A surface of small hydrophobic side chains, exposed aromatic rings and open backbone poses a double problem: a binder has to cover the nonpolar parts while leaving the polar groups with partners, whether protein or water. The site considered here, on the tick chemokine-binding protein Evasin P1183 from Amblyomma triste, was of this kind, and the binder was a nanobody.

Target sequence: EAPKDDFEYDGGCPFVVLDNGTHVKPAGCSHLCNGAPETLDNIECYNVTEEVAKRMTPGIPYACWLGWCSKGECKRDNRTEVCYRGSEEE

Starting nanobody: QLQLVESGGGLVQAGGSLRLSCTASGSADLMGWFRQGPGKEREFVAVILVSDGSTYYVDSVKGRFTISRDNAKNTLYLQMNSLKSEDTAVYYCAADISSPREMERYWGKGTRVTVSS

Predicted structure:
Amino acid sequence: EAPKDDFEYDGGCPFVVLDNGTHVKPAGCSHLCNGAPETLDNIECYNVTEEVAKRMTPGIPYACWLGWCSKGECKRDNRTEVCYRGSEEE
Amino acid sequence: QLQLVESGGGLVQAGGSLRLSCTASGSADLMGWFRQGPGKEREFVAVILVSDGSTYYVDSVKGRFTISRDNAKNTLYLQMNSLKSEDTAVYYCAADISSPREMERYWGKGTRVTVSS
């Protein structure tokens, strides 16, 4: 039985993350896991959809808008930094 | 529709220098240079983040290439020193406009750099 987003760290799906060279942050703050929404709250995020993040070329720098998760939405603030889709092999 | 126009490519002997220029028709979040050598995939060379001027380089060009930007002219430069035959490629200017649903990268037509030994 698929887990729900009320809790399920073990049963949830991993969020796509992007890397700024020193830290990773989620791409967006919500996604579907087995048809059920999972959300993040009160953490730093990139204001970019998971779909867009998955199309980024690994190892190539991109301009990434920063924000904070609020009820599953990445609320952009005034910051931008370079971030990377993780390389498949290091 | 962001238009990018490169110039400055040419034939140069190894050890020489070239300066590439790229004029953009509008604003972008990140601008940079990519290159595609014979029989190779397009690779990142150098980028500059427009918001704070931070620069990033592929390891093979660090210390030899310098990216810079003239904000007033909306023009991107790549100073290439100590050129090697491995630097032979078509160099493309690129500019990114980011949004939550799109990370659009716009490309110029490219300028050819040939480094002879």

Every structure and every verdict on binding came from computation, and none was measured. Residues are numbered sequentially along each chain, without an antibody numbering scheme.

In the starting model, the binder's Phe34, Phe44 and Val47 covered a target loop at Ile60 and Pro61. Leu30 in the first binding loop, CDR1, lay against target Tyr62 and Ala63, while Leu49 and Tyr56 in the CDR2 region met the target strand around Val82. CDR3 supplied hydrogen bonds through Ser98, Pro100 and Arg105, and set Met103 among target Val48, Val52, Met56, Tyr62 and Cys64.

The first mutant, Val47Met, appeared inconsequential for predicted binding. At the edge of CDR2, valine rested on target Pro61, and methionine did the same. The longer side chain found no further partner, and the starting design remained the running best.

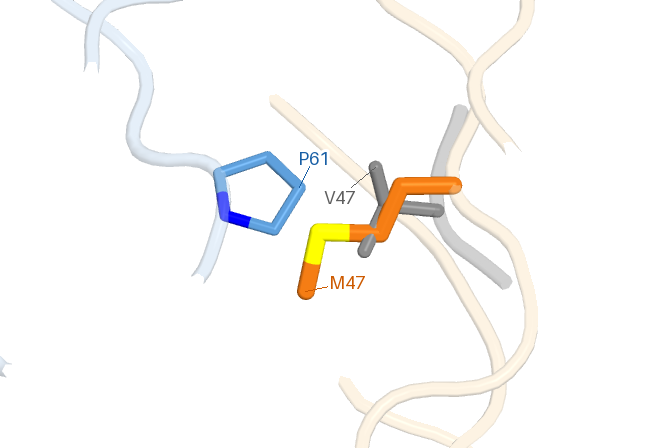
Val47Met beside target Pro61, with the old side chain in gray, the new one in orange and the target in blue. The close-ups each come from a single predicted structure, whose polar contacts are dashed; the text counts only contacts that most of the models share.

For Arg105Leu, the computed consequence for complex formation was a loss. Near the end of CDR3, arginine had donated a hydrogen bond to the backbone of target Pro61 and lain against target Tyr62. Leucine, whose side chain cannot form hydrogen bonds, lost both contacts and only grazed target Ile60. The position probably needed arginine's reach and polar tip, and arginine stayed.

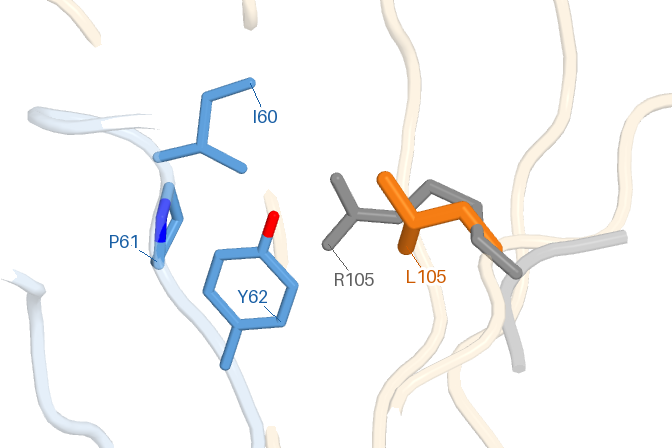
Arg105Leu with target Ile60, Pro61 and Tyr62.

With Ser99Thr, the binder was predicted to grip the target about the same. This CDR3 serine only brushed target Asn47, Val48 and Trp65, and threonine brushed the last two. An extra methyl group apparently mattered little at such a peripheral position, and it was not kept.

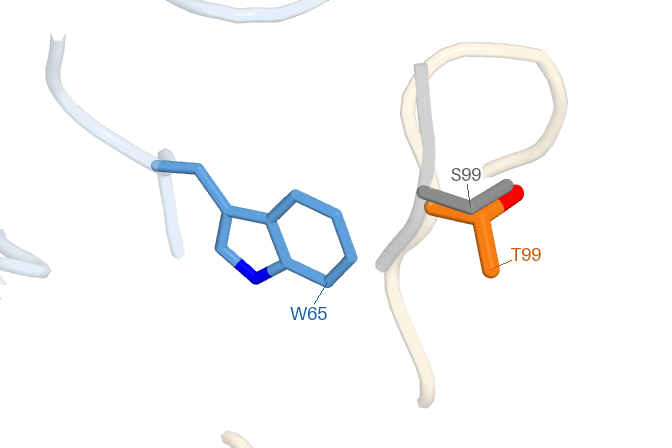
Ser99Thr beside target Trp65.

With Ser98Ala, the modelled hold on the target was essentially unchanged. Serine had hydrogen-bonded to the backbone of target Ala63 and leaned on target Trp65, whereas alanine simply sat against Ala63. Nonpolar contact may have roughly repaid the missing bond. The starting design stood.

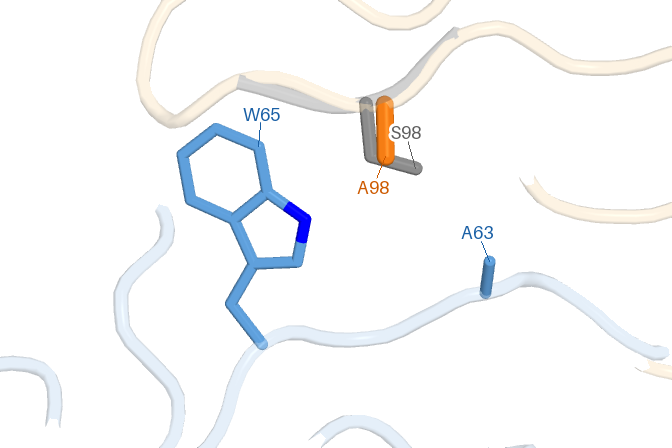
Ser98Ala with target Ala63 and Trp65.

When Arg101Asp was made, predicted recognition of the target improved. In the middle of CDR3, both side chains merely skirted target Thr49, Val52 and Arg55, so direct contact did not explain the gain. Electrostatics might: a positive charge near target Arg55 had become negative, and charges act without touching. Elsewhere, binder Ser51 gained a hydrogen bond to target Thr80, while CDR3 lost packing on target Cys64 and Trp65. This mutant became the running best.

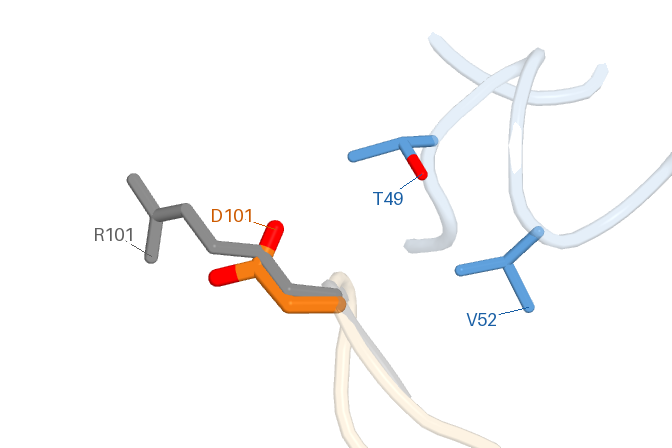
Arg101Asp with target Thr49 and Val52.

Next to the running best, the mutant combining Ser98Ala and Glu102Asp was predicted to bind slightly worse. Glu102 in CDR3 had hardly touched target Val52, whereas Asp102 formed a salt bridge with target Arg55. Ala98 exchanged the bond to target Ala63 for contact with target Trp65, and binder Ser51 lost its hydrogen bond. A new salt bridge was thus no guarantee of a better design, and the pair was dropped.

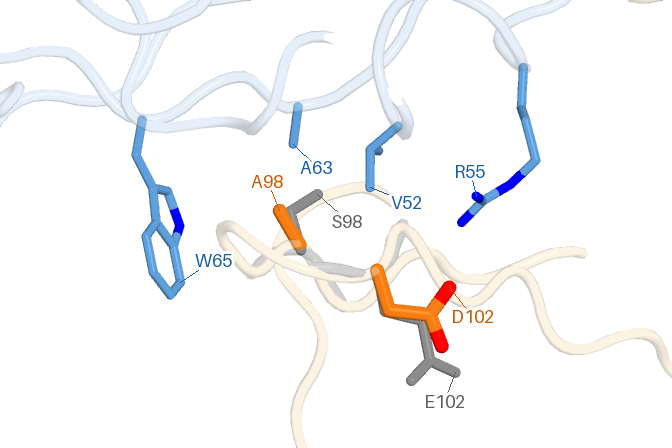
Ser98Ala and Glu102Asp with target Val52, Arg55, Ala63 and Trp65.

Glu102Leu appeared detrimental to computed binding. Leucine made only the same marginal contact with target Val52 as glutamate, so the edit probably gave up a useful negative charge near target Arg55 while burying little in return. Binder Ser51 also let go of target Thr80, and binder Pro100 of target Asn47, although CDR3 regained some packing elsewhere. Glutamate was retained.

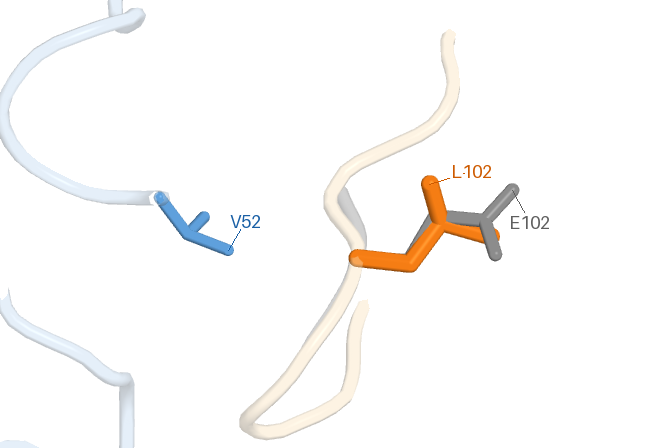
Glu102Leu beside target Val52.

Ser99Thr, now on the Asp101 background, made no appreciable difference to modelled complex formation. Either residue stayed at the fringe of target Asn47 and Val48. Hydrogen bonds to target Trp65 appeared from binder Asp29 and the backbone of binder Ser98, but brought no evident benefit, and the running best was left as it was.

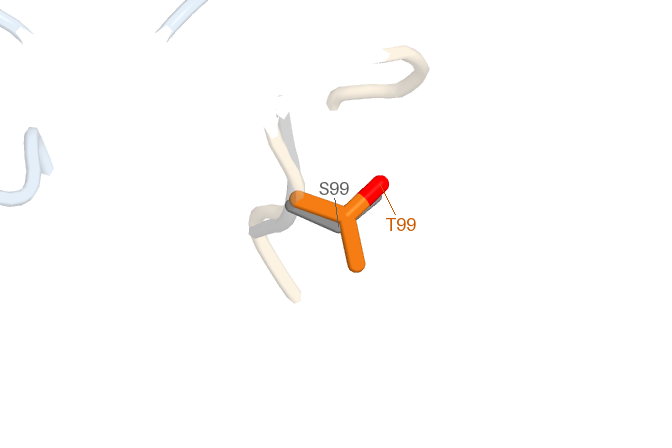
Ser99Thr, with no target residue near enough to be drawn.

With Ser98Ala alone on this background, the binder was expected to grip the target slightly worse. Alanine nestled against target Ala63 and Trp65 in place of serine's hydrogen bond. Binder Leu30 and Leu49 drew away from Ala63, and the Ser51 bond was lost. That bond had been absent from the starting design, which might explain why the same edit had cost nothing there. Serine stayed.

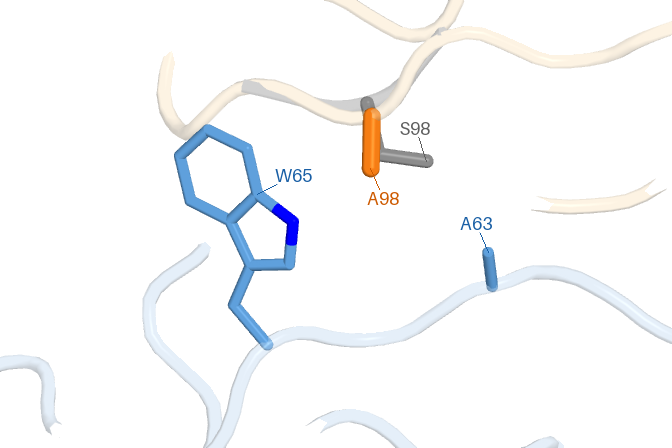
Ser98Ala with target Ala63 and Trp65.

With Ser99Asp and Glu102Asp together, the predicted hold on the target loosened. Asp102 again paired with target Arg55, while Asp99 kept only a glancing contact with target Val48. These contacts did not account for the loss, though crowding several carboxylates into one short loop could have been unfavorable. Neither edit was carried forward.

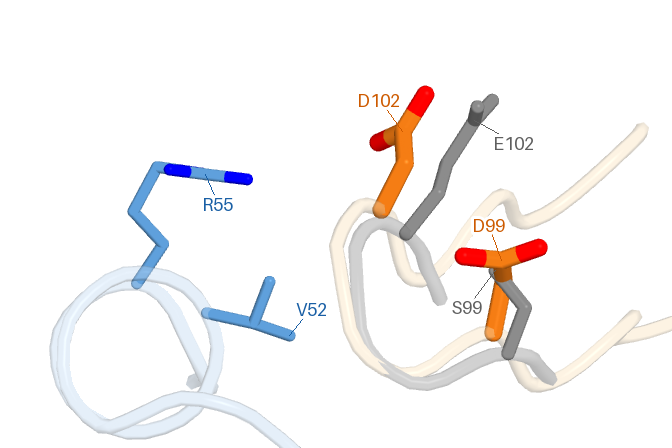
Ser99Asp and Glu102Asp with target Val52 and Arg55.

When Glu102Asp was made by itself, computed recognition continued much as before, and the running best was kept. The shorter acid lay loosely near target Val52 and Arg55, this time without a salt bridge, and the Ser51 bond disappeared. Either acid seemed acceptable at position 102, which pointed to Asp99 as the likely liability in the preceding pair.

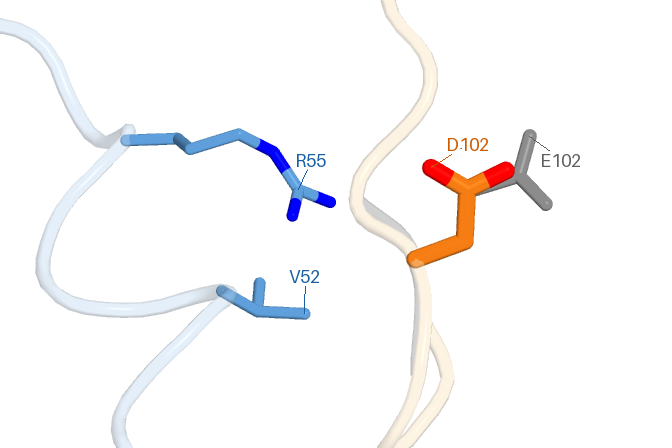
Glu102Asp with target Val52 and Arg55.

Next to the running best, the mutant carrying Asp96Leu and Ser98Ala was predicted to bind better. Early in CDR3, Asp96 had hovered by target Pro61, Tyr62 and Ala63, a largely nonpolar patch ill suited to a carboxylate. Leu96 settled onto Tyr62 and Ala63, and Ala98 onto target Ala63 and Trp65. Binder Pro100, Met103 and Arg105 also recovered packing, although the losses seen with Ser98Ala recurred. Since that edit alone had been slightly unfavorable on this background, leucine probably drove the gain, at least alongside alanine. Both edits entered the running best.

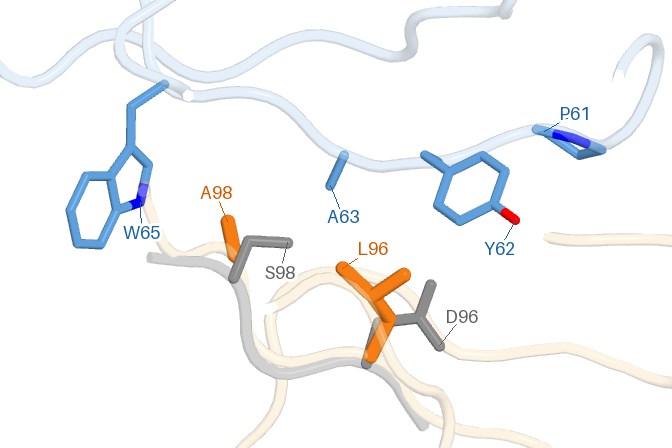
Asp96Leu and Ser98Ala with target Pro61, Tyr62, Ala63 and Trp65.

Leu96Trp with Pro100Phe appeared severely detrimental to predicted binding. Tryptophan reached target Ile60 and Tyr62 but left Ala63. Phenylalanine spread over target Asn47, Val48 and Thr49 and kept the backbone-to-backbone bond to Thr49, but lost proline's other bond to that residue and its contact with target Trp65. Binder Arg105 also lost its hold on target Pro61 and Tyr62. The bulky rings, or the loss of proline's rigidity, plausibly rearranged CDR3. The blame could not be divided, and both edits were discarded.

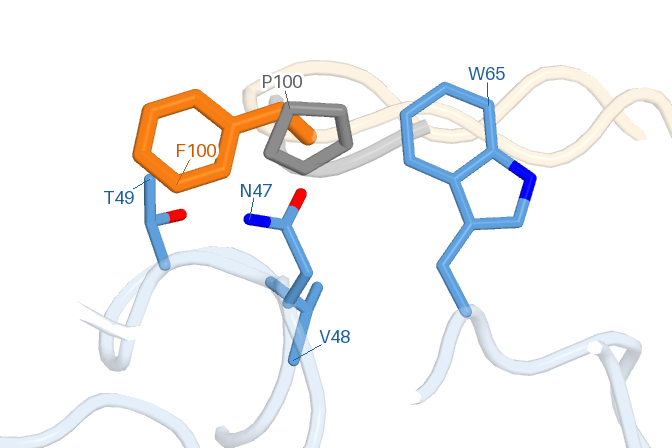
Pro100Phe with target Asn47, Val48, Thr49 and Trp65.

For Ser99Leu with Glu102Asp, the modelled consequence for complex formation was a slight gain. Both positions remained peripheral, Leu99 near target Asn47 and Val48, and Asp102 near target Val52. Binder Ser51 recovered its bond to target Thr80, and the backbone of binder Ala98 bonded to target Trp65, while Ala98 and Pro100 lost packing on that ring. The benefit may therefore have come from a small shift in the loop. The pair joined the running best.

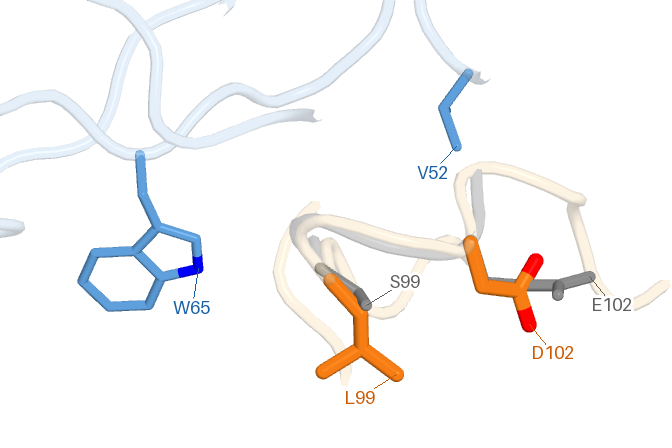
Ser99Leu and Glu102Asp with target Val52 and Trp65.

With Asp29Gln and Leu30Ile in CDR1, the binder was predicted to grip the target far worse. Asp29 had only skimmed target Ala63 and Trp65, whereas glutamine lay on target Thr80. Isoleucine kept leucine's contact with target Ala63 but traded Tyr62 for Val82. Meanwhile binder Leu49 came off target Glu81 and Val82, and the Ser51 bond broke. CDR1 seemed to have intruded on the strand that CDR2 had covered, though neither edit was tested alone. Both were rejected.

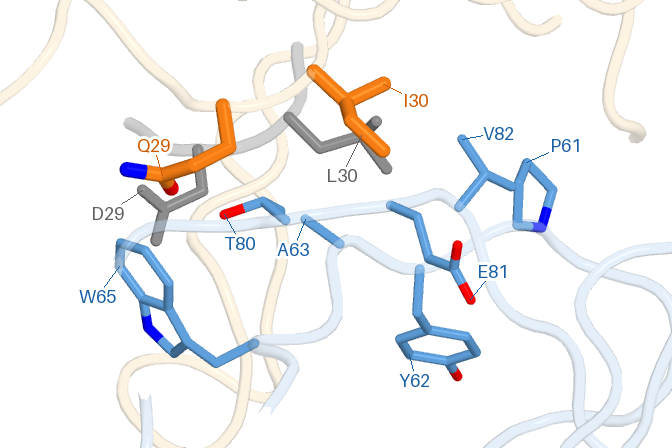
Asp29Gln and Leu30Ile with target Tyr62, Ala63, Trp65, Thr80, Val82 and their neighbors.

The best design overall therefore carried Asp96Leu, Ser98Ala, Ser99Leu, Arg101Asp and Glu102Asp, all in CDR3. It was predicted to bind far better than the start, and its interface was modelled with confidence.

Final nanobody: QLQLVESGGGLVQAGGSLRLSCTASGSADLMGWFRQGPGKEREFVAVILVSDGSTYYVDSVKGRFTISRDNAKNTLYLQMNSLKSEDTAVYYCAALIALPDDMERYWGKGTRVTVSS

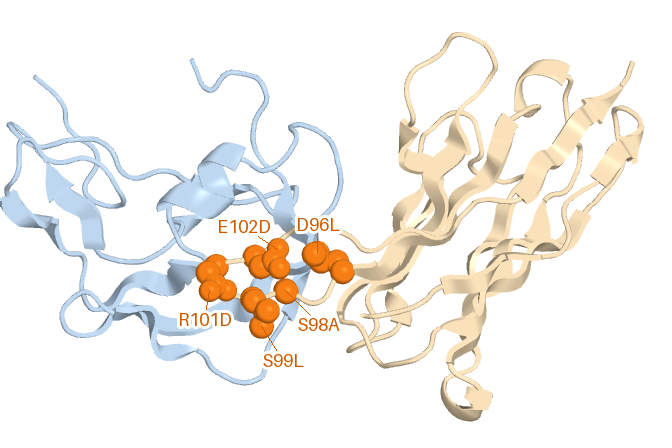
The final complex, with the target in pale blue, the binder in pale orange and the side chains that differ from the start as orange spheres.

The predictions favored a binder that covered target Tyr62 and Ala63 with moderately sized nonpolar side chains: leucine at 30 and 96, with a small residue at 98. They favored arginine at 105 to reach the backbone of target Pro61, and acids at 101 and 102 near the helix bearing target Arg55. The best model also kept Pro100 bonded through its backbone to target Thr49, Met103 in its hydrophobic niche, Phe34, Phe44 and Val47 over target Ile60 and Pro61, and Leu49, Ser51 and Tyr56 along target Thr80 to Val82. Position 99 accepted the uncharged residues tried. The changes to avoid, by these predictions, were leucine at 102 or 105, a further acid at 99, large aromatics at 96 and 100 together, and glutamine at 29 paired with isoleucine at 30.